The starting design was a helical minibinder of 92 residues, modelled against an HTH hxlR-type domain-containing protein from Bacteroidota.

Starting design: SPNFFKEEEFEDMTAEDIIILAEVLSAAEYEQMMRYILKNAKKFSKKEKEKIVAKFFEMYEVFLEANGGKLTPEIIKLLKDILEFEREFLSQ

Target: MLQLQVISAEWEACTALSAVQDALYVLNGKWKLPIIVALSSGNKRFNELQKTVKGIAAKVLSHELKELELNGFVIRKVHNGTPVMVEYELTDYSNSLGDVVKSLRDWGMMHREKIRSQLKKEKPVQQEEILRKIS

Structure prediction before any mutation:
């Protein structure tokens, strides 16, 4: 309820909804933020990204990278040399997502611990049912 | 020697998927991509095959330009591999 008090004015609530919708529009889906996180540790080639972002198929990664580039989060760098290499790099604009990523990570870790703690306190049958739901 | 792709990833790719993939790869990854596409060549129409081949030549030009227009052994090999791919791919 404390967060709802911050958004108590009707025009502020409408503005906040619109702003959150804009953010989700460019960061939607399950892969864009993980790709950004993977690139936060340094430039990566396509194959390195696919290995880092576990479970992503090559065709999905290729589409997501194109969208991230079009939206200004990622730059494709083509380097001359032997071999000629293509790397992906976060733009300076992506630095504006730093607090967003940190908040998502912190909340995700807290949520994981809540689930783990709940599993320790339950009977084996109930524990199996919960594991099935979160798997 | 690196294994860039799993062969099965190509079994469900459309021509559009392949075109987008070609735009995001490094030159070194093209030989393996082209080999796996050839194994699935029959699912593509002639028009789709021509679009794929055209994209690969477009990307050759991108890699050549990035290399200052120099025909290094790598760039020459890429062109040779695409020409061989074109011949085999369109003949099926």
């Amino acid at each position: 309820m404390l967060q709802l008090q911050v958004i108590s004015a009707e025009w502020e609530a409408c503005t906040a909804l619109s702003a959150v919708q804009d953010a989700l529009y460019v960061l939607n889906g399950k892969w864009k933020l993980p790709i950004i996180v993977a690139l936060s540790s340094g430039n990566k080639r396509f194959n390195e990204l696919q290995k880092t972002v576990k479970g992503i198929a090559a065709k999905v990664l290729s589409h997501e990278l194109k969208e991230l580039e079009l939206n200004g989060f990622v730059i494709r760098k083509v380097h001359n040399g032997t071999p000629v290499m293509v790397e992906y790099e976060l733009t300076d604009y992506s630095n504006s997502l730093g607090d967003v990523v940190k908040s998502l990570r912190d909340w995700g870790m807290m949520h994981r611990e809540k689930i783990r703690s709940q599993l320790k306190k339950e009977k084996p049958v109930q524990q199996e049912e919960i594991l099935r739901k979160i798997s | 020697s690196p294994n860039f792709f799993k062969e099965e990833e190509f079994e469900d790719m459309t021509a559009e998927d392949i075109i987008i993939l070609a735009e995001v790869l490094s030159a070194a990854e093209y030989e393996q991509m082209m080999r796996y596409i050839l194994k699935n060549a029959k699912k593509f129409s002639k028009k789709e095959k021509e679009k794929i081949v055209a994209k690969f030549f477009e990307m050759y030009e991108v890699f050549l330009e990035a290399n200052g227009g120099k025909l290094t052994p790598e760039i020459i090999k890429l062109l040779k591999d695409i020409l061989e791919f074109e011949r085999e791919f369109l003949s099926q």

All structures and binding effects described here were computed rather than measured.

The binder's second helix lay at the centre of the interface, where its Ile20, Leu21 and Val24, with the adjoining Leu25, covered a patch formed by target Phe46, Ser62, His63 and Tyr88. Binder Asp17 and Glu23 added polar contacts to target His63 and Lys66. On one flank, the binder's N-terminal segment met target Asn47, Gln50, Ala58 and Lys59. On the other, binder Ser26 and helices 4 and 5 engaged the target's strands and loop from Val78 to Val86. Each mutant was built on the best design so far, the incumbent, and compared with it. All mutations were in the binder.

The first mutant, Phe63Tyr, added a hydroxyl to a ring in helix 4 that rested on target Val84. It was worth a look because it left predicted binding about where it was. The tyrosine kept the same contact, suggesting that the hydroxyl was tolerated but had little to do. The starting design remained the incumbent.

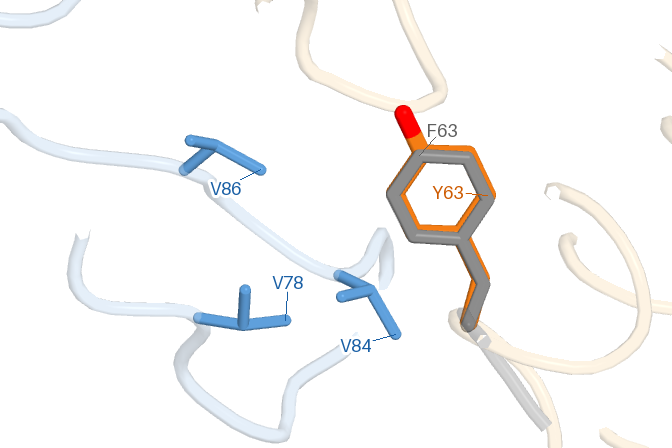
Phe63Tyr beside target Val78, Val84 and Val86, with the old side chain in gray, the new one in orange and target residues in blue. Here and below, any dashes link polar atoms that lie close in one sampled model; the text goes by what most predictions agree on, which may be fewer bonds.

Asp17His replaced the helix 2 aspartate that hydrogen-bonded to target His63. In the predictions, this mutant seemed to bind far less strongly than the incumbent, and it could not be placed reliably on the target. A small acid probably suited the neighbourhood of target His63 and the positively charged Lys59 better than a larger, mostly neutral ring.

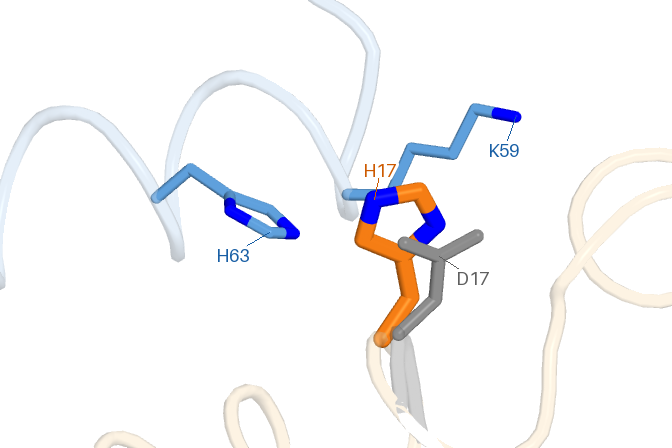
Asp17His with target Lys59 and His63.

Val24Tyr enlarged a residue at the end of helix 2 that touched target Phe46, Ser62 and Tyr88 and hydrogen-bonded to Tyr88 through its backbone. Set against the incumbent, its predicted binding was judged better, and the mutation was carried forward. The tyrosine kept those contacts, reached target Leu65, Lys66 and Arg76, and formed a hydrogen bond to target Glu69. Binder Leu21 also gained contact with target Ser62, while binder Glu23 lost its salt bridge to target Lys66. Valine had apparently left room for a ring with a polar tip, and filling it seemed to outweigh the lost charge pair.

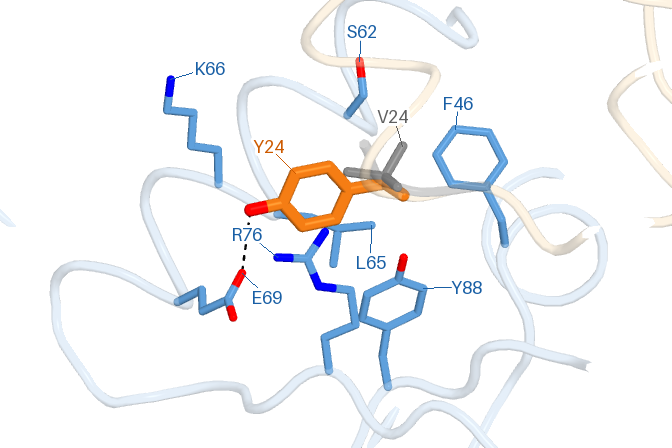
Val24Tyr among target Phe46, Ser62, Leu65, Lys66, Glu69, Arg76 and Tyr88.

Leu21Ala shortened the helix 2 leucine lying against target Phe46 and Ser62. It was predicted to leave the binder far less able to bind. No dependable binding arrangement emerged, plausibly because a lone methyl group could not replace the nonpolar surface that leucine buried against the target's phenylalanine.

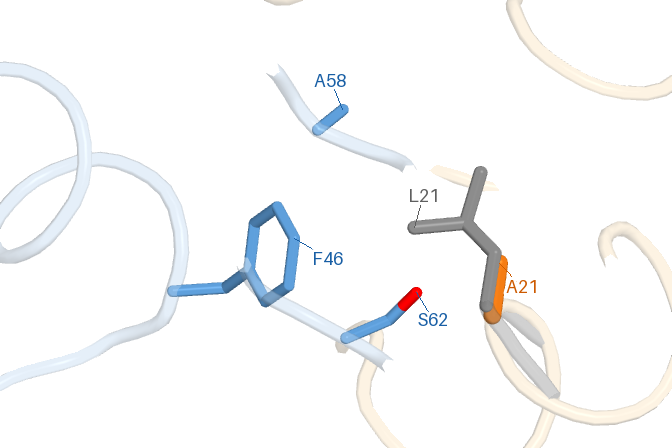
Leu21Ala with target Phe46, Ala58 and Ser62.

Leu21Ile kept the size of that same leucine, still facing target Phe46 and Ser62, but moved its branch point closer to the backbone. The modelled hold on the target became looser. Isoleucine retained both contacts and added target Ala58, while binder Asn67 lost its hydrogen bond to the backbone of target Gly81. These contacts did not clearly explain the decline, though isoleucine's shape may have fitted the helix or the patch less comfortably. Leucine stayed.

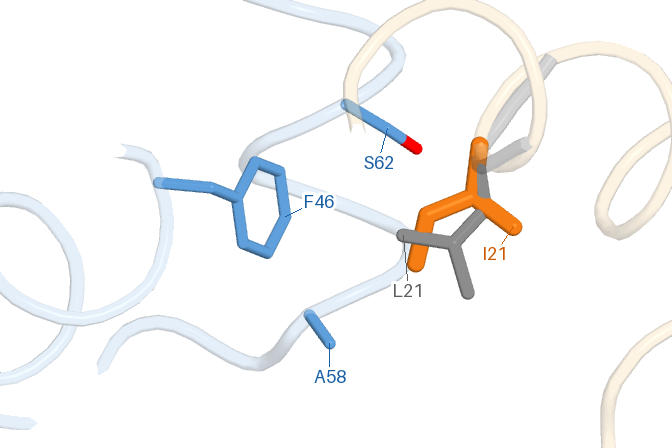
Leu21Ile with target Phe46, Ala58 and Ser62.

Leu25Lys + Ser26His + Ala27Val + Asn67Ser altered the stretch after helix 2 and one site in helix 4. Leu25 had touched target Phe46, Ser26 had met target Met85 and bonded to the Val86 backbone, Ala27 had grazed target Val84, and Asn67 had engaged target Gly81 and Val84. Against the target, this mutant was predicted to perform far worse than the incumbent, and it found no convincing placement. A charge beside the target's phenylalanine or crowding in the binder's loop could have been responsible, but the four effects could not be separated.

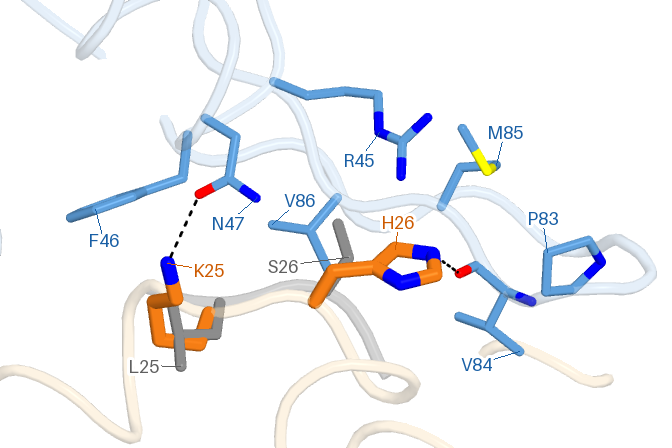
Ser26His and Leu25Lys near target Arg45, Phe46, Asn47 and Pro83 through Val86.

Leu21Met + Tyr24Phe + Leu25Val + Ala27Lys changed three residues gathered on target Phe46, along with the alanine near target Val84. The combination was instructive because it greatly impaired predicted binding. Phe24 lacked the hydrogen bond to target Glu69 and no longer touched target Ser62 or Arg76. Met21 and Val25 still met target Phe46, Met21 added target Ala58, and Lys27 remained marginal. Binder Ser26 and Asn67 lost their links to target Met85 and Gly81, respectively. The missing hydroxyl was a plausible contributor, although it was not tested alone.

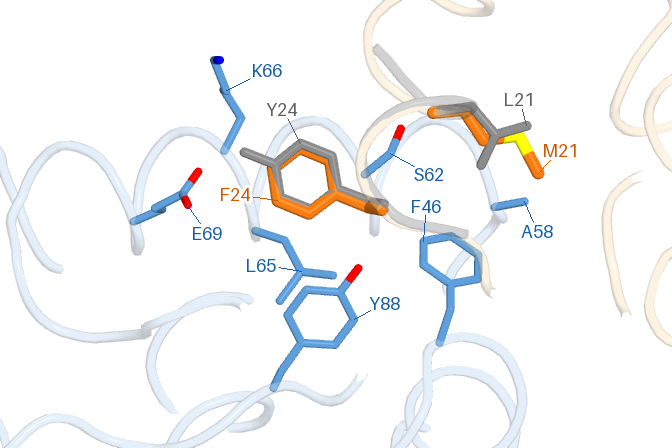
Tyr24Phe and Leu21Met among target Phe46, Ala58, Ser62, Leu65, Lys66, Glu69 and Tyr88.

Ile20Tyr + Leu25Trp put aromatic rings in place of the isoleucine on target Ser62, His63 and Lys66 and the leucine on target Phe46. The mutant appeared, by computation, to bind much less strongly than the incumbent. Its position on the target was uncertain, and either ring may have been too bulky to let helix 2 settle.

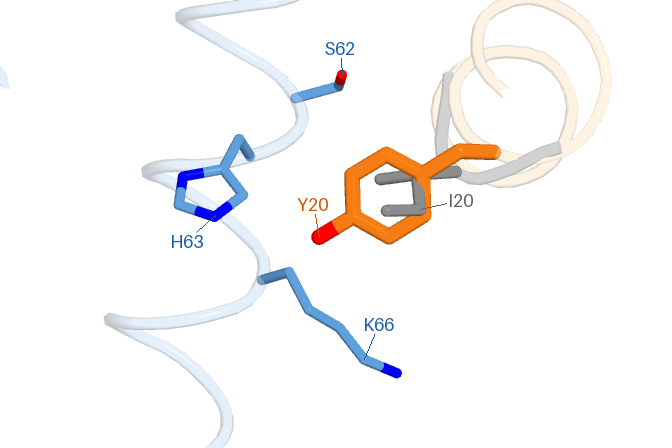
Ile20Tyr with target Ser62, His63 and Lys66.

Glu9Asn + Asp12Trp + Tyr24Trp + Asn67Leu spanned the interface. In helix 1, Glu9 had hydrogen-bonded to target Gln50 and the Ala58 backbone, and Asp12 had brushed target Lys59. Binder Tyr24 and Asn67 had bonded to target Glu69 and Gly81. When the mutant was compared with the incumbent, its computed binding was judged far worse. There was no trustworthy complex to inspect, but replacing three hydrogen-bonding side chains while introducing two tryptophans probably disturbed both polar pairing and fit.

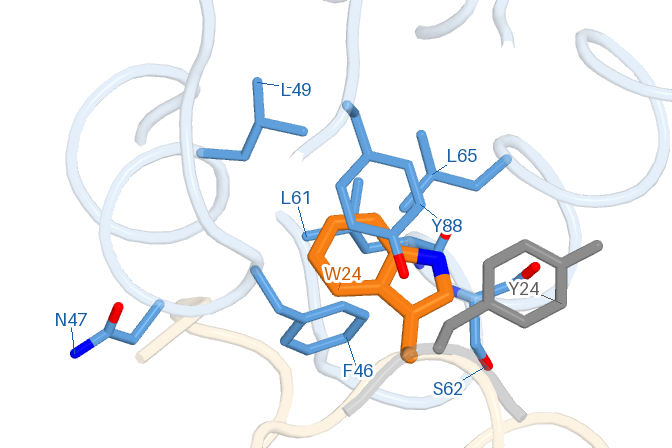
Tyr24Trp with target Phe46, Asn47, Leu49, Leu61, Ser62, Leu65 and Tyr88.

Ala27Pro changed the start of helix 3, where alanine only skimmed target Val84. The mutation was expected to leave the binder better able to bind, and it joined Val24Tyr in the incumbent. Proline now sat against target Val84, although binder Ser26 lost contact with target Met85. Proline is often comfortable at the beginning of a helix, and here it may have stiffened the backbone while supplying extra nonpolar surface.

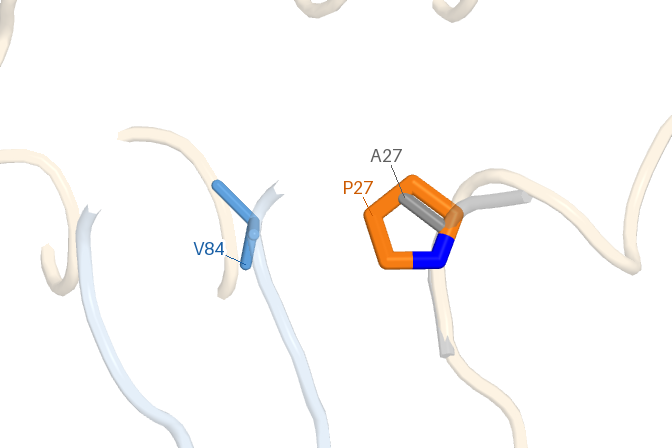
Ala27Pro beside target Val84.

Ile20Glu + Tyr24Leu + Leu25His + Glu84Lys replaced the isoleucine on target Ser62 and Lys66, the tyrosine reaching target Glu69, the leucine on target Phe46, and a helix 5 glutamate with no lasting target contact. The predicted hold on the target was far looser, with no well-defined binding position. Losing the tyrosine's broad contact while making its neighbours more polar was a likely cause.

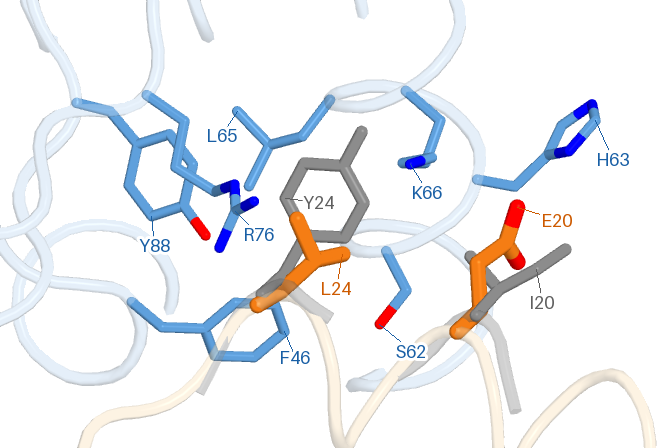
Tyr24Leu and Ile20Glu among target Phe46, Ser62, His63, Leu65, Lys66, Arg76 and Tyr88.

Ile20Met + Leu21Ala + Phe63Tyr + Glu74Thr involved both the centre and a flank. Ile20 and Leu21 had together covered target Phe46, Ala58, Ser62 and Lys66. Phe63 had lain on target Val78, Val84 and Val86, and Glu74 had touched target Pro83 and bonded to the Val84 backbone. In the modelling, the mutant performed far worse than the incumbent and had no reliable placement. Leu21Ala had already been very damaging alone and might have sufficed here, so little could be inferred about the others.

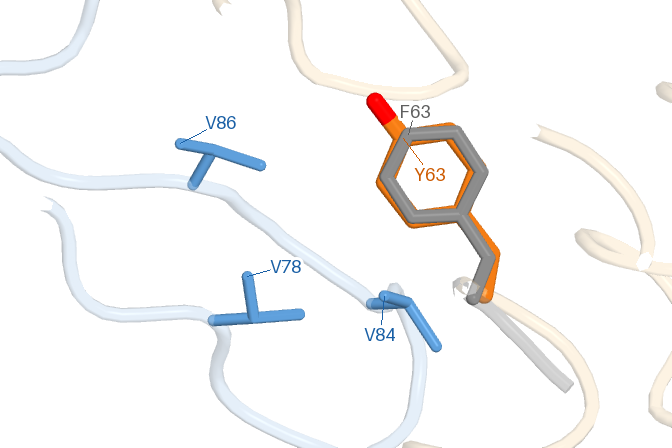
Phe63Tyr with target Val78, Val84 and Val86.

Ser26Asp placed a negative charge on the loop residue that hydrogen-bonded to the backbone of target Val86. It deserved attention because predicted binding hardly moved. Aspartate preserved the bond, suggesting that either short polar side chain could serve. The incumbent kept its serine.

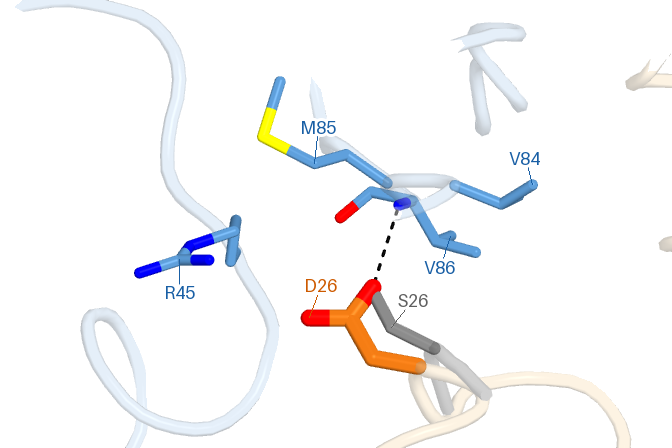
Ser26Asp near target Arg45, Val84, Met85 and Val86.

Phe4Tyr + Asn67Ala changed opposite flanks. Phe4 had rested on target Asn47 and bonded to it through its own backbone, while Asn67 had bonded to the backbone of target Gly81 and touched target Val84. This mutant seemed to bind more strongly than the incumbent in the predictions, and both mutations were kept. Tyr4 still touched target Asn47, without the hydrogen bond, and Ala67 only grazed the asparagine's former partners. Binder Ala66 shifted from target Val78 to Val84, and binder Phe63 lost target Val86. These changes, mostly losses, did not explain the gain, and neither mutation could be credited alone.

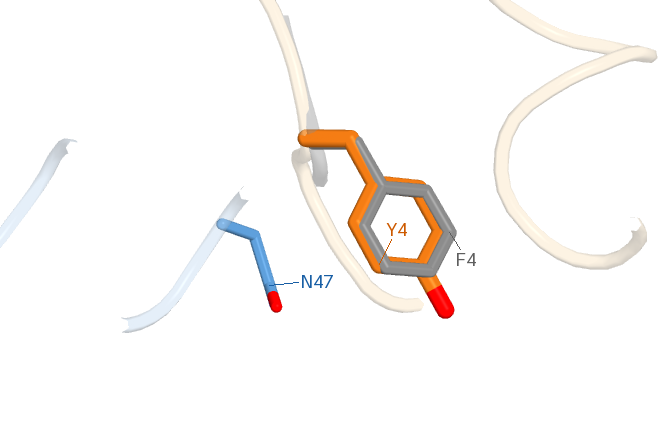
Phe4Tyr beside target Asn47.

Glu61Lys reversed the charge of a helix 4 residue that made no persistent contact with the target. Weighed against the incumbent, its predicted binding was judged worse. Lysine made no such contact either, so any explanation was indirect, perhaps long-range electrostatics or an effect on the binder's own fold.

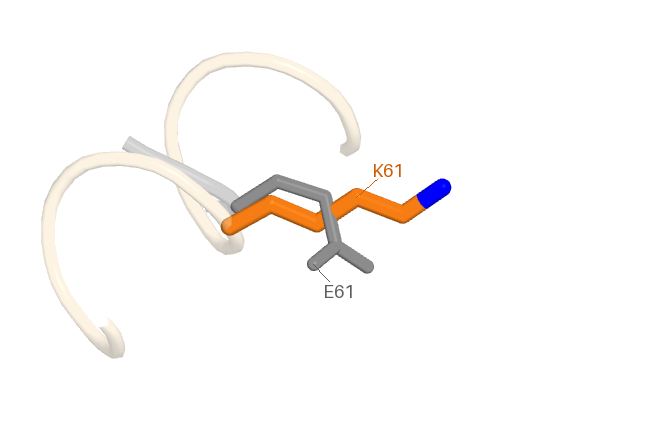
Glu61Lys on the binder, with no target residue near enough to be drawn.

Leu21Met + Leu25Trp replaced both leucines on target Phe46, the first of which also touched target Ser62. The pair was predicted to leave the binder much less able to bind. Met21 lay against target Ala58, Lys59 and Ser62, while Trp25 merely brushed target Val86 and Tyr88. Neither covered target Phe46 any longer, which probably accounted for much of the decline. Binder Glu9 also lost its bond to target Gln50.

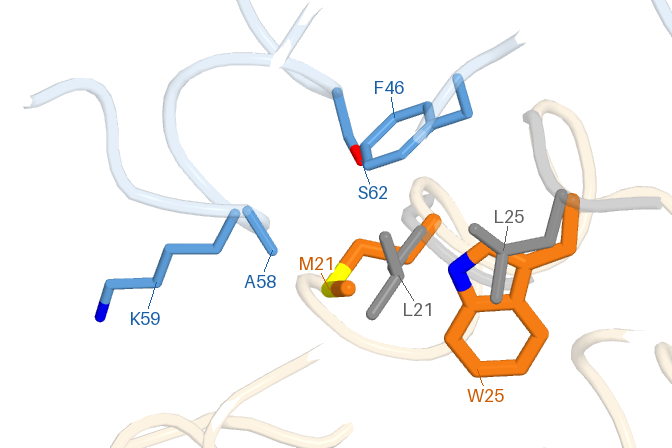
Leu21Met and Leu25Trp with target Phe46, Ala58, Lys59 and Ser62.

Ser26Asp was then tried on the updated incumbent, whose serine both touched target Val86 and bonded to its backbone. The computed hold was neither clearly tighter nor looser. Aspartate kept the hydrogen bond but not the additional packing, again suggesting a roughly even exchange, and it was not adopted.

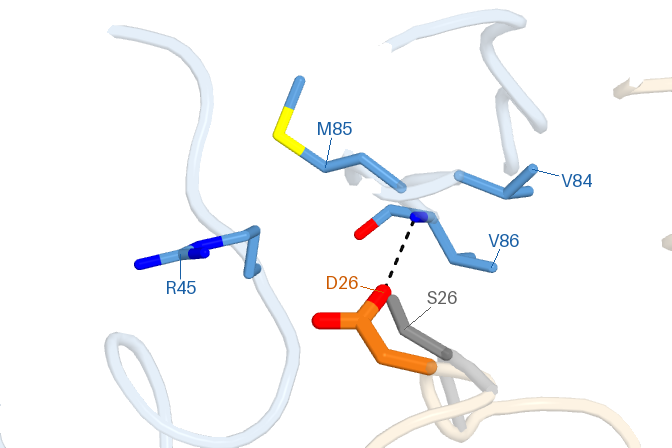
Ser26Asp with target Arg45, Val84, Met85 and Val86.

Asp17Ala + Leu25Gln replaced the leucine on target Phe46 and the aspartate that bonded to target His63 and by now formed a salt bridge with target Lys59. Against the target, the mutant was predicted to fare far worse than the incumbent, and no credible complex was obtained. Together with Asp17His, this pointed to a need for the acid, although the polar glutamine could also have contributed.

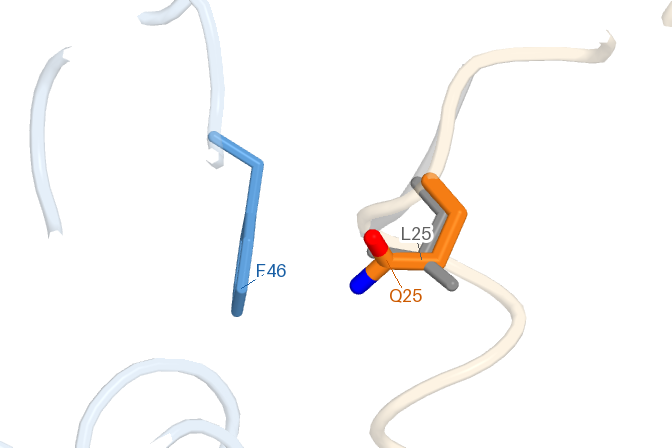
Leu25Gln beside target Phe46.

Leu25Ala + Ser26Asp + Glu29Met + Leu71Glu changed the leucine on target Phe46, the serine on target Val86, a helix 3 glutamate that skimmed target Phe46 and Asn47, and a loop leucine with no regular target partner. It was worth examining because it improved predicted binding, and all four mutations were retained. Ala25 made only glancing contacts, but Met29 now lay against target Phe46, possibly taking over the leucine's role. Asp26 kept the bond to the target Val86 backbone and gained a salt bridge with target Arg45, which it had not formed as a single mutation. Glu71 found no steady partner, binder Phe63 gained contact with target Val84, and binder Glu9 lost its bond to target Gln50. Since Ser26Asp alone had twice been neutral, the gain probably depended on the other mutations or on their combination with it.

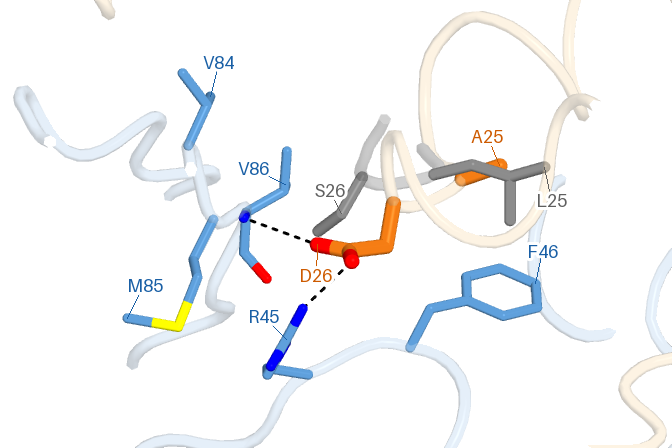
Ser26Asp and Leu25Ala near target Arg45, Phe46, Val84, Met85 and Val86.

That mutant was the best design overall, carrying Phe4Tyr + Val24Tyr + Leu25Ala + Ser26Asp + Ala27Pro + Glu29Met + Asn67Ala + Leu71Glu. It was predicted to bind far better than the starting design, and its interface was modelled with confidence.

Final design: SPNYFKEEEFEDMTAEDIIILAEYADPAMYEQMMRYILKNAKKFSKKEKEKIVAKFFEMYEVFLEAAGGKETPEIIKLLKDILEFEREFLSQ

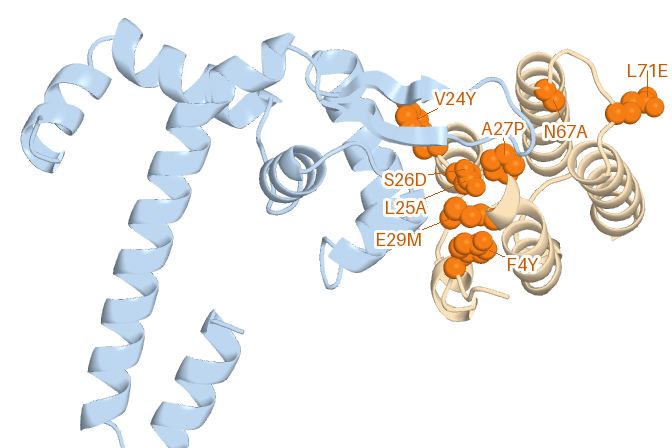
The whole final complex, with the target in pale blue, the binder in pale orange and side chains that differ from the start as orange spheres.

For this target, the predictions favored a binder anchored by helix 2. That meant aspartate at position 17 for target Lys59 and His63, isoleucine at 20 against target Ser62, His63 and Lys66, and leucine at 21 against target Phe46. At position 24 they favored tyrosine, whose ring filled the space between target Phe46, Leu65, Lys66 and Tyr88 and whose hydroxyl could reach target Glu69. Further nonpolar cover for target Phe46 came from either leucine at 25 or methionine at 29.

Along the target's strands and loop, the favored designs had serine or aspartate at binder position 26 for the target Val86 backbone, and proline at 27 against target Val84. That valine was also met by an aromatic ring at binder position 63 and, at its backbone, by binder Glu74. The predictions argued against removing the acid at 17, shortening or reshaping Leu21, and putting lysine at 61. They also disfavored replacing Tyr24 or placing bulky aromatic or polar residues at 20 and 25, though that evidence came only from mutants carrying several changes at once.